# Shaping a minibinder against FliS

The target is the flagellar secretion chaperone FliS from Gammaproteobacteria: MYQSGASQYQKVNVTSEVLDADPHRLIQLLMEAALTRMAQAKGAIQRKDMQEKASLLGRVNEIIQTLKSSLDHTQGGELAGNLDRLYDYMIRRILEASGQNSTDMIDEVMGLMLEVKTGWDGIRQEYLESVHGTRPETDESASGRLSSSVSA

The starting binder has 92 residues: DEEEEEDEDEDDDENDEREKKFARYIARSIIFAVLEDDDDEDGEEGRREMRLLFLRAMMKKDSGEEILKLALKLLVLDDDDDDEEEEEEEQE

Computed backbone of the complex, before any changes:
């Protein structure tokens, strides 16, 4: 069930959030939007509104493509490649769901997206620490063995 | 690779099932690194390393502009049904 159907107010709210969001939050917002549009696409299938279904699922795949293009294969190594394959699977599965009007396939992709989002939400602290450098013990620069290799 | 000696006729189903299992495995590995946080032996260090790797894999450091541009397009500028955006421009 949607929250309250105040969709115009929701648009204004999303605009503010997007403009003020850090990169971690932007990815959260994209995943939230993909999940919402997939839920809406299930409803469109049930109402037999095939035009709305195709539009919604097309947007989902655009969001997944954005997540895929954001991957860092240089710093993320094998995990980035695995995420790339996961996103490719999700994109293909969404196309199949649209062609077969299958809400089960949409549910499958929603589950996968939700798991990735849960992981992404769970590393918010690591992101904040990496950007702001909140560390309890950094006075070891004089001892020489530091991760100050990142200081440049 | 996917070259498994195949009966070619089931290529689509077999490939689909492999990719489904792979997708589920990757998604659960991510969850495990974040949620399964127990003892403080080597688990805490390994999970921290996996979380940092996940952070770096998920987004390039300088992709914020691209993500912002697409987020604006997908979440702000393109948030209505198809028809309504373009009809308003026609009236001008």
């Amino acid at each position: 069930m949607y929250q309250s159907g105040a969709s115009q107010y929701q648009k204004v709210n999303v605009t503010s959030e997007v403009l003020d969001a850090d990169p971690h939050r932007l990815i959260q917002l994209l995943m939230e939007a993909a999940l919402t549009r997939m839920a809406q696409a299930k409803g469109a299938i049930q109402r037999k509104d095939m035009q709305e279904k195709a539009s919604l699922l097309g947007r989902v795949n655009e969001i997944i493509q954005t997540l895929k293009s954001s991957l860092d294969h240089t710093q993320g190594g094998e995990l980035a490649g695995n995420l790339d394959r996961l996103y490719d699977y999700m994109i293909r599965r969404i196309l199949e769901a649209s062609g077969q009007n299958s809400t089960d396939m949409i549910d499958e992709v929603m589950g996968l997206m939700l798991e990735v989002k849960t992981g992404w939400d769970g590393i918010r602290q690591e992101y904040l620490e990496s950007v702001h450098g909140t560390r309890p013990e950094t006075d070891e620069s004089a001892s020489g063995r530091l991760s100050s290799s990142v200081s440049a | 690779d996917e070259e498994e000696e195949e009966d070619e006729d089931e290529d689509d189903d077999e490939n689909d099932e492999r990719e489904k299992k792979f997708a589920r495995y990757i998604a659960r590995s991510i969850i495990f690194a974040v949620l399964e946080d127990d003892d403080d032996e080597d688990g805490e260090e390994g999970r921290r390393e996996m979380r940092l790797l996940f952070l770096r894999a998920m987004m390039k450091k300088d992709s914020g502009e691209e993500i912002l541009k697409l987020a604006l397009k997908l979440l702000v500028l393109d948030d209505d049904d198809d028809d309504e955006e373009e009809e308003e421009e026609e009236q001008e």

The site is largely helical. Binder helix 1 runs past target Arg85, Tyr89 and Glu115, helix 2 meets a hydrophobic patch around target Leu83 and Trp120, and helix 3 crosses target Leu26 and Leu30 near Arg37 and Arg59. All structures and outcomes here are computed, and none has been confirmed by experiment. Each variant is made from, and compared with, the best design so far, called the incumbent.

## Charged patches facing helices 1 and 3

What comes of E19D + R28H + D79E? The rank is about the same. Binder Asp19 forms its salt bridge with target Arg92 instead of Arg85, His28 replaces a salt bridge to target Glu115 with hydrogen bonds, and Glu79 lets go of target Lys11. The starting design remains the incumbent.

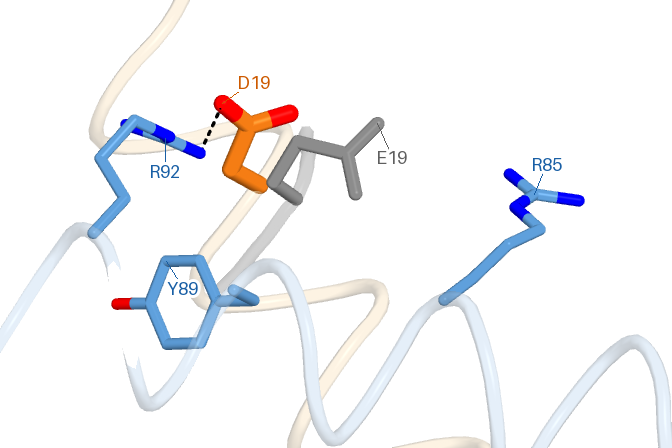
E19D beside target Arg85, Tyr89 and Arg92, with the old side chain gray, the new one orange and target residues blue. These views use one predicted model apiece and draw its polar contacts as dashes; the description keeps to bonds found in a majority of the models.

How does L74F fare? It ranks lower and is dropped. Binder Phe74 still touches target Glu62 and Ile63, but loses leucine's contact with Arg59 and the backbone hydrogen bond to Arg37. A rigid ring may fit poorly among these charged residues.

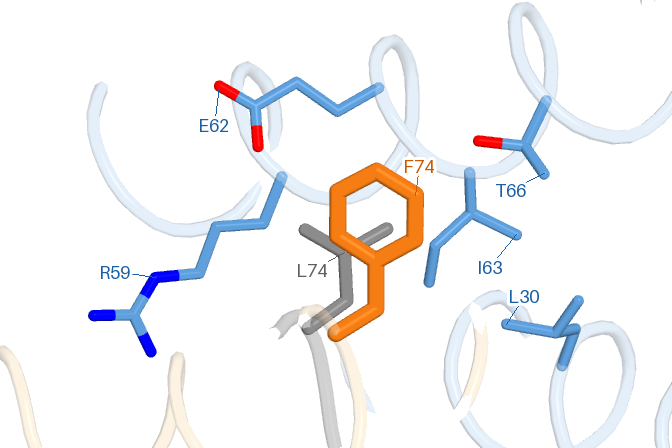
L74F among target Leu30, Arg59, Glu62, Ile63 and Thr66.

And I31R? It is predicted to boost binding and becomes the incumbent. Binder Arg31 lies against target Glu115 and Thr118, as isoleucine did, and adds a salt bridge to Glu115. Arginine probably suits the spot because its hydrocarbon stem preserves the contact while its tip pairs with the acid.

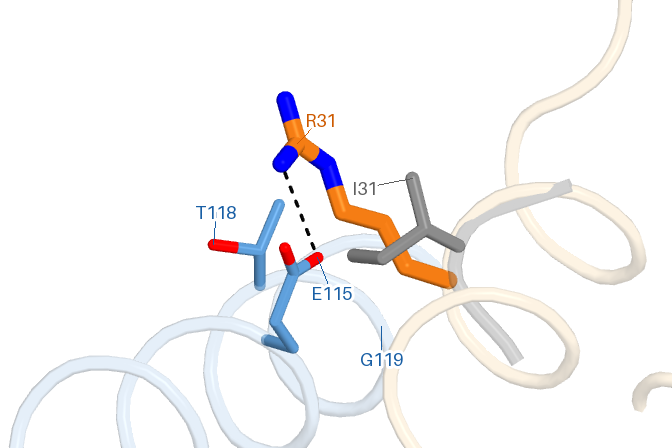
I31R with target Glu115, Thr118 and Gly119.

## Along the faces of helices 1 and 3

What does I26F + R56K + K73A do? The rank hardly moves, so the incumbent stays. Binder Phe26 adds target Leu79 and Leu83 to its neighbors, but Ile30 loses Leu79, so the ring may merely redistribute contact. Lys56 keeps target Gln75, and Ala73 gives up a marginal touch on target Glu62.

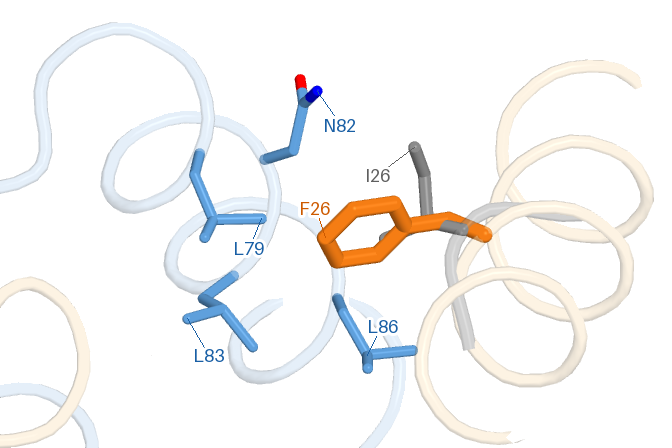
I26F with target Leu79, Asn82, Leu83 and Leu86.

Where does R24L + K60H + L74Y land? It is a poorer predicted binder and is set aside. Binder Leu24 settles against target Leu112, while His60 loses target Leu71. Tyr74 hydrogen-bonds to target Glu62 but, like phenylalanine, forfeits the backbone bond to Arg37. That recurring loss is suggestive, though any of the three mutations could contribute.

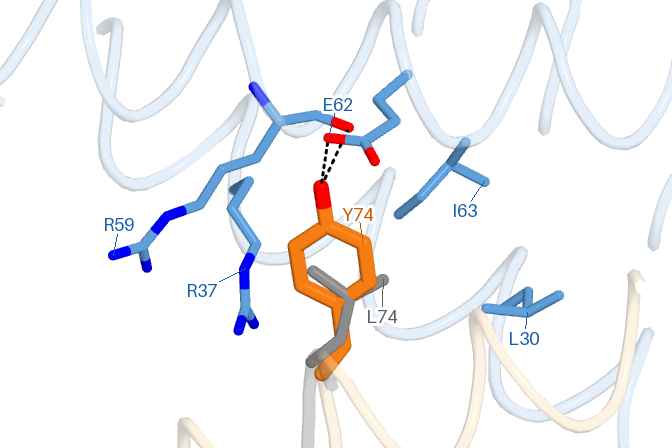
L74Y among target Leu30, Arg37, Arg59, Glu62 and Ile63.

What about F22D + A27K + V76T? This combination is predicted to destabilize the complex and is discarded. Binder Asp22 gains a salt bridge to target Arg85, Lys27 keeps target Glu115 but loses Leu112, and Thr76 touches target Val14 as well as Thr15. Lost nonpolar surface on helix 1 may outweigh the new charge pair.

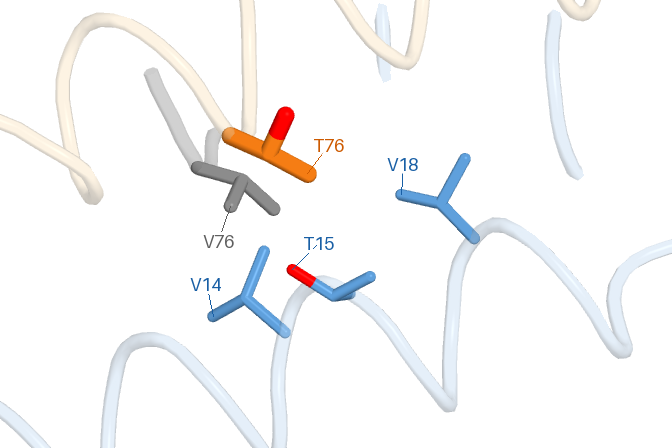
V76T beside target Val14, Thr15 and Val18.

How does A23L alone compare? It ranks lower, leaving alanine in place. Binder Ala23 touches target Tyr89 and Leu112, whereas leucine keeps Tyr89 and trades Leu112 for Arg85 and Leu86. These contacts alone do not explain the decline.

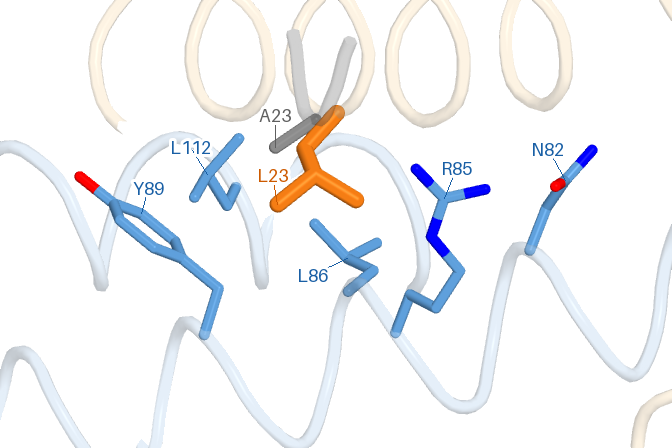
A23L with target Asn82, Arg85, Leu86, Tyr89 and Leu112.

Does L70F make a difference? Predicted binding is essentially unchanged, and the incumbent stands. Leucine and phenylalanine at binder position 70 both rest against target Thr66, so the ring finds no new partner.

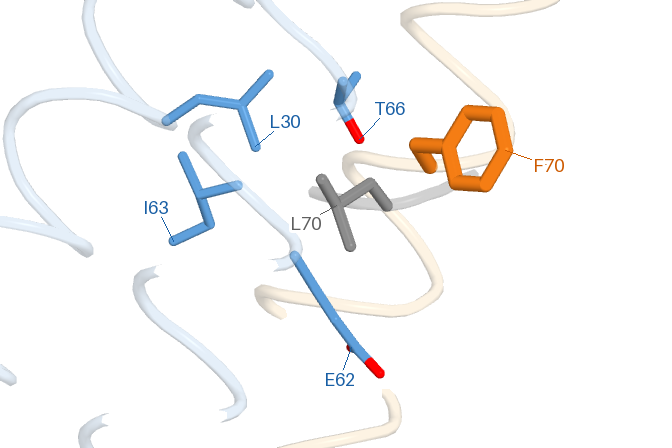
L70F with target Leu30, Glu62, Ile63 and Thr66.

What happens with K20R? It ranks level with the incumbent and is not adopted. Binder Arg20 keeps target Glu108 and reaches Tyr89, but like lysine it holds a positive charge near target Arg93, so the electrostatics probably change little.

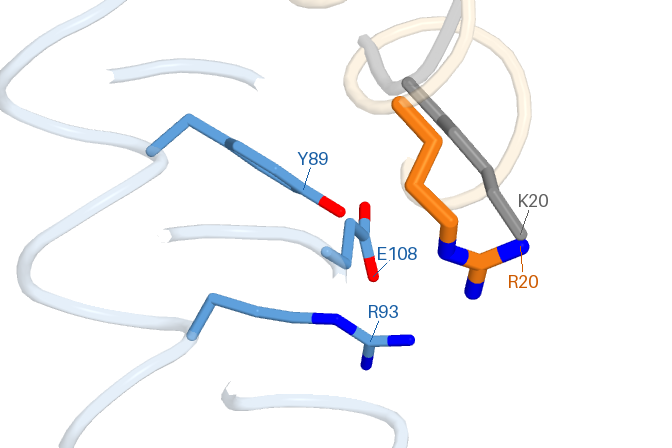
K20R near target Tyr89, Arg93 and Glu108.

What does the charge reversal D78K bring? The rank holds steady, as does the incumbent. Binder Asp78 only grazes target Arg59, whereas lysine lies against it, makes a backbone hydrogen bond to it and pairs with target Glu62. Meanwhile binder Val34 loses target Ile123. New polar bonds may earn little when they replace bonds to water.

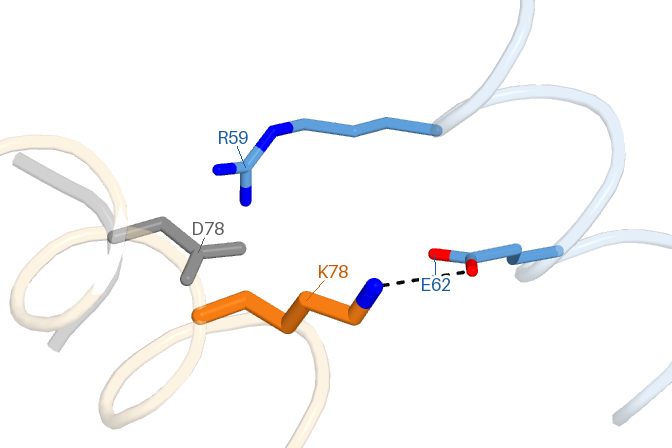
D78K beside target Arg59 and Glu62.

## Helix 2, the following loop and their surroundings

How does L53P turn out? It is predicted to diminish binding and is rejected. Binder Leu53 covers target Gly76 and Leu79, while proline only brushes Leu79. Proline also lacks the amide hydrogen used in helical bonding, so it may disturb helix 2 as well as removing contact.

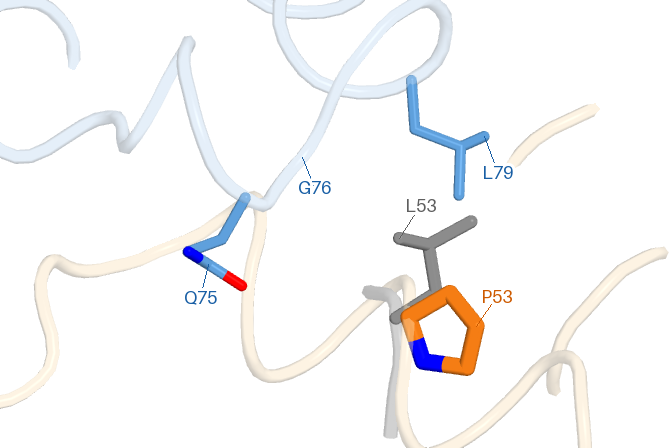
L53P next to target Gln75, Gly76 and Leu79.

What follows from M50F + M59Y + L74E? The variant is a better predicted binder and takes over as incumbent. Binder Phe50 makes fuller contact with target Leu79, and Tyr59 retains methionine's contacts with target Pro23, Ile27 and Trp120, though not Tyr127.

Binder Glu74 preserves the backbone bond to target Arg37 that both aromatic residues lost, and adds salt bridges to Arg37 and Arg59. Two arginines plausibly compensate for the nearby negative charge of target Glu62, but no mutation here can be credited alone.

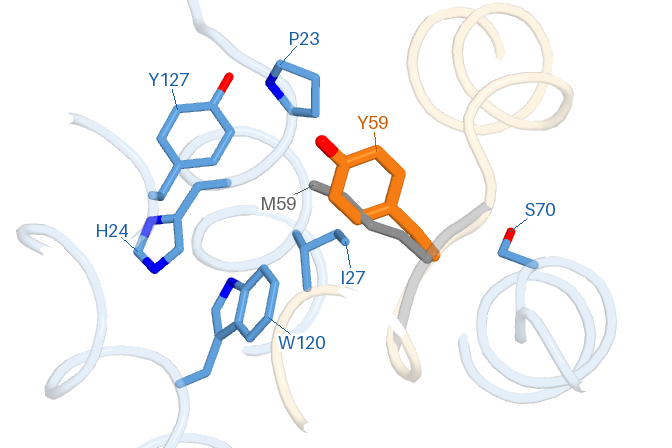
M59Y among target Pro23, His24, Ile27, Ser70, Trp120 and Tyr127.

Where does A23F + R56K + L68F rank? It comes out about even, and is not carried forward. Binder Phe23 trades target Leu112 for Arg85 and Leu86, as leucine did. Lys56 keeps target Gln75, and Phe68 adds target Leu19 to Val18 and Leu26. Either the other mutations offset a cost at position 23, or size alone was not leucine's problem.

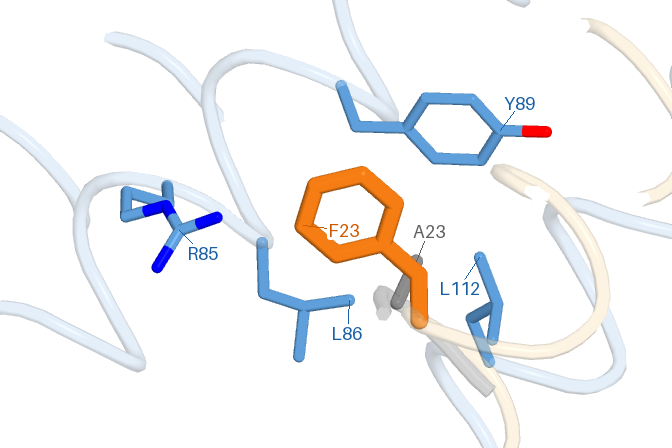
A23F with target Arg85, Leu86, Tyr89 and Leu112.

## Across the three contacting helices

What is the effect of F22W + R51K + E88L? It is predicted to stabilize the complex, and all three mutations enter the incumbent. Binder Trp22 keeps target Arg85 and exchanges Asn82 for Leu86. Lys51 preserves the contact with target Ile123 and the salt bridge to Glu126, while position 88 has no lasting target contact before or after. Tryptophan's broad ring against an arginine and a leucine is a plausible, but unisolated, source of the gain.

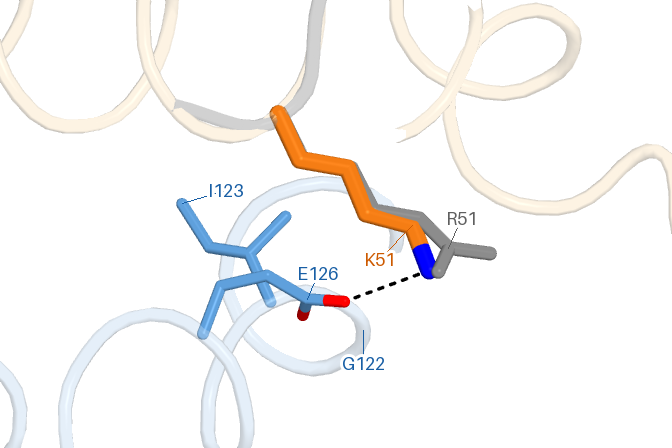
R51K beside target Gly122, Ile123 and Glu126.

And W22H + A27N + Y59I? This variant ranks far lower and is abandoned. Binder His22 hydrogen-bonds to target Arg85 but loses Leu86. Asn27 keeps target Leu112 and Glu115, bringing a polar amide beside the leucine, and Ile59 keeps target Pro23 and Ile27 while touching Trp120. Positions 22 and 27 have again turned polar together, which may matter, though the contacts do not account for so large a fall.

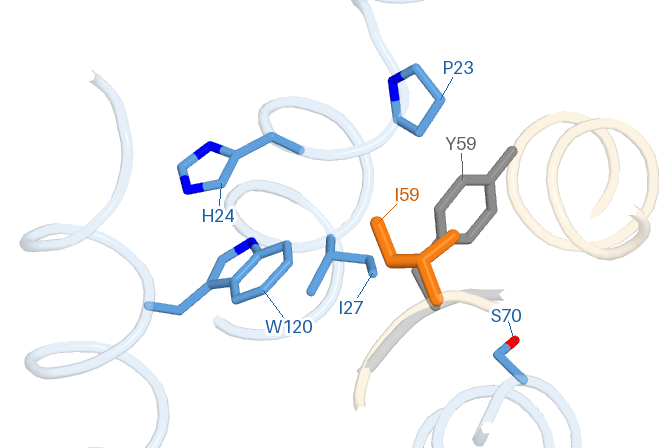
Y59I among target Pro23, His24, Ile27, Ser70 and Trp120.

What does D13T + E65Y + I67L change? The rank stays much the same, and the incumbent is retained. Binder position 13 remains without a stable target contact. Tyr65 newly reaches target Pro23 and Leu26 and hydrogen-bonds to the backbone of target Ala21, while Leu67 leaves target Leu26, Ile27 and Ser70 for Ser69. Gains and losses may cancel.

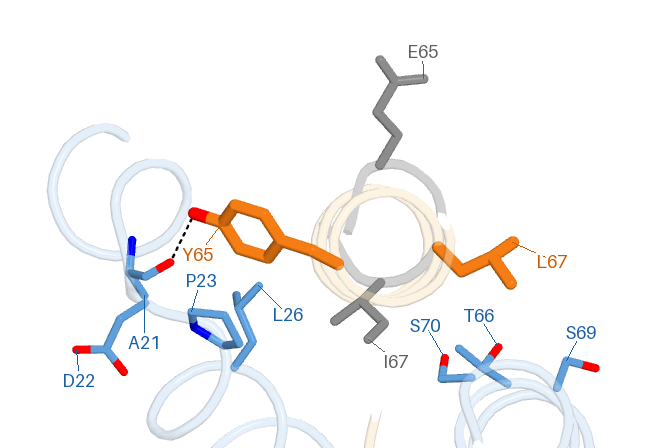
I67L + E65Y with target Ala21, Asp22, Pro23, Leu26, Thr66, Ser69 and Ser70.

## What FliS wants from a binder

The best design carries F22W + I31R + M50F + R51K + M59Y + L74E + E88L and ranks far higher than the start, with a confidently predicted interface: DEEEEEDEDEDDDENDEREKKWARYIARSIRFAVLEDDDDEDGEEGRREFKLLFLRAMYKKDSGEEILKLALKELVLDDDDDDEEEELEEQE

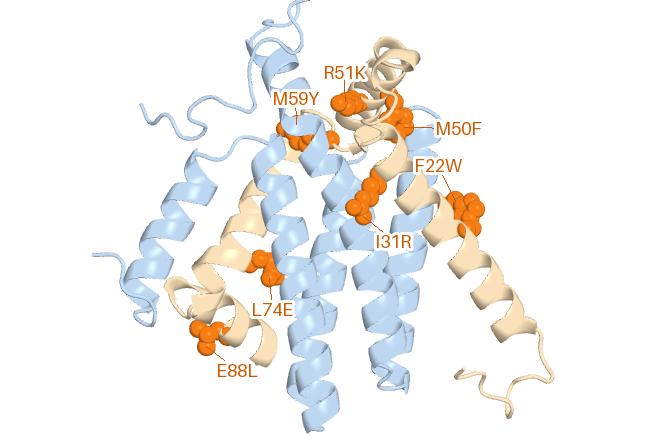
The final complex, with the target pale blue, the binder pale orange and side chains that differ from the start as orange spheres.

The predictions favor a hydrophobic center with complementary charges around it. Binder Leu53, Phe54, Leu55 and Met58 cover the patch formed by target Leu79, Leu83, Trp120 and Ile123, while binder Ile67, Leu68, Ala71 and Leu75 cover target Val18, Leu26 and Leu30. Most of these were never varied, so their importance is inferred from contacts.

The clearest preference is for arginine at binder position 31, opposite target Glu115. With less certainty, since they arrived in groups, the predictions favor glutamate at 74 between target Arg37 and Arg59, and aromatic residues at 22, 50 and 59. Position 51 keeps a positive charge facing target Glu126, and positions 23 and 27 keep alanine beside target Leu112.

On the binder, the predictions argue against proline at 53, leucine at 23, aromatic rings at 74 and, tentatively, polar replacements at 22 and 27 together. An added contact or salt bridge does not by itself ensure better predicted binding, so weigh what each mutation gives up as well.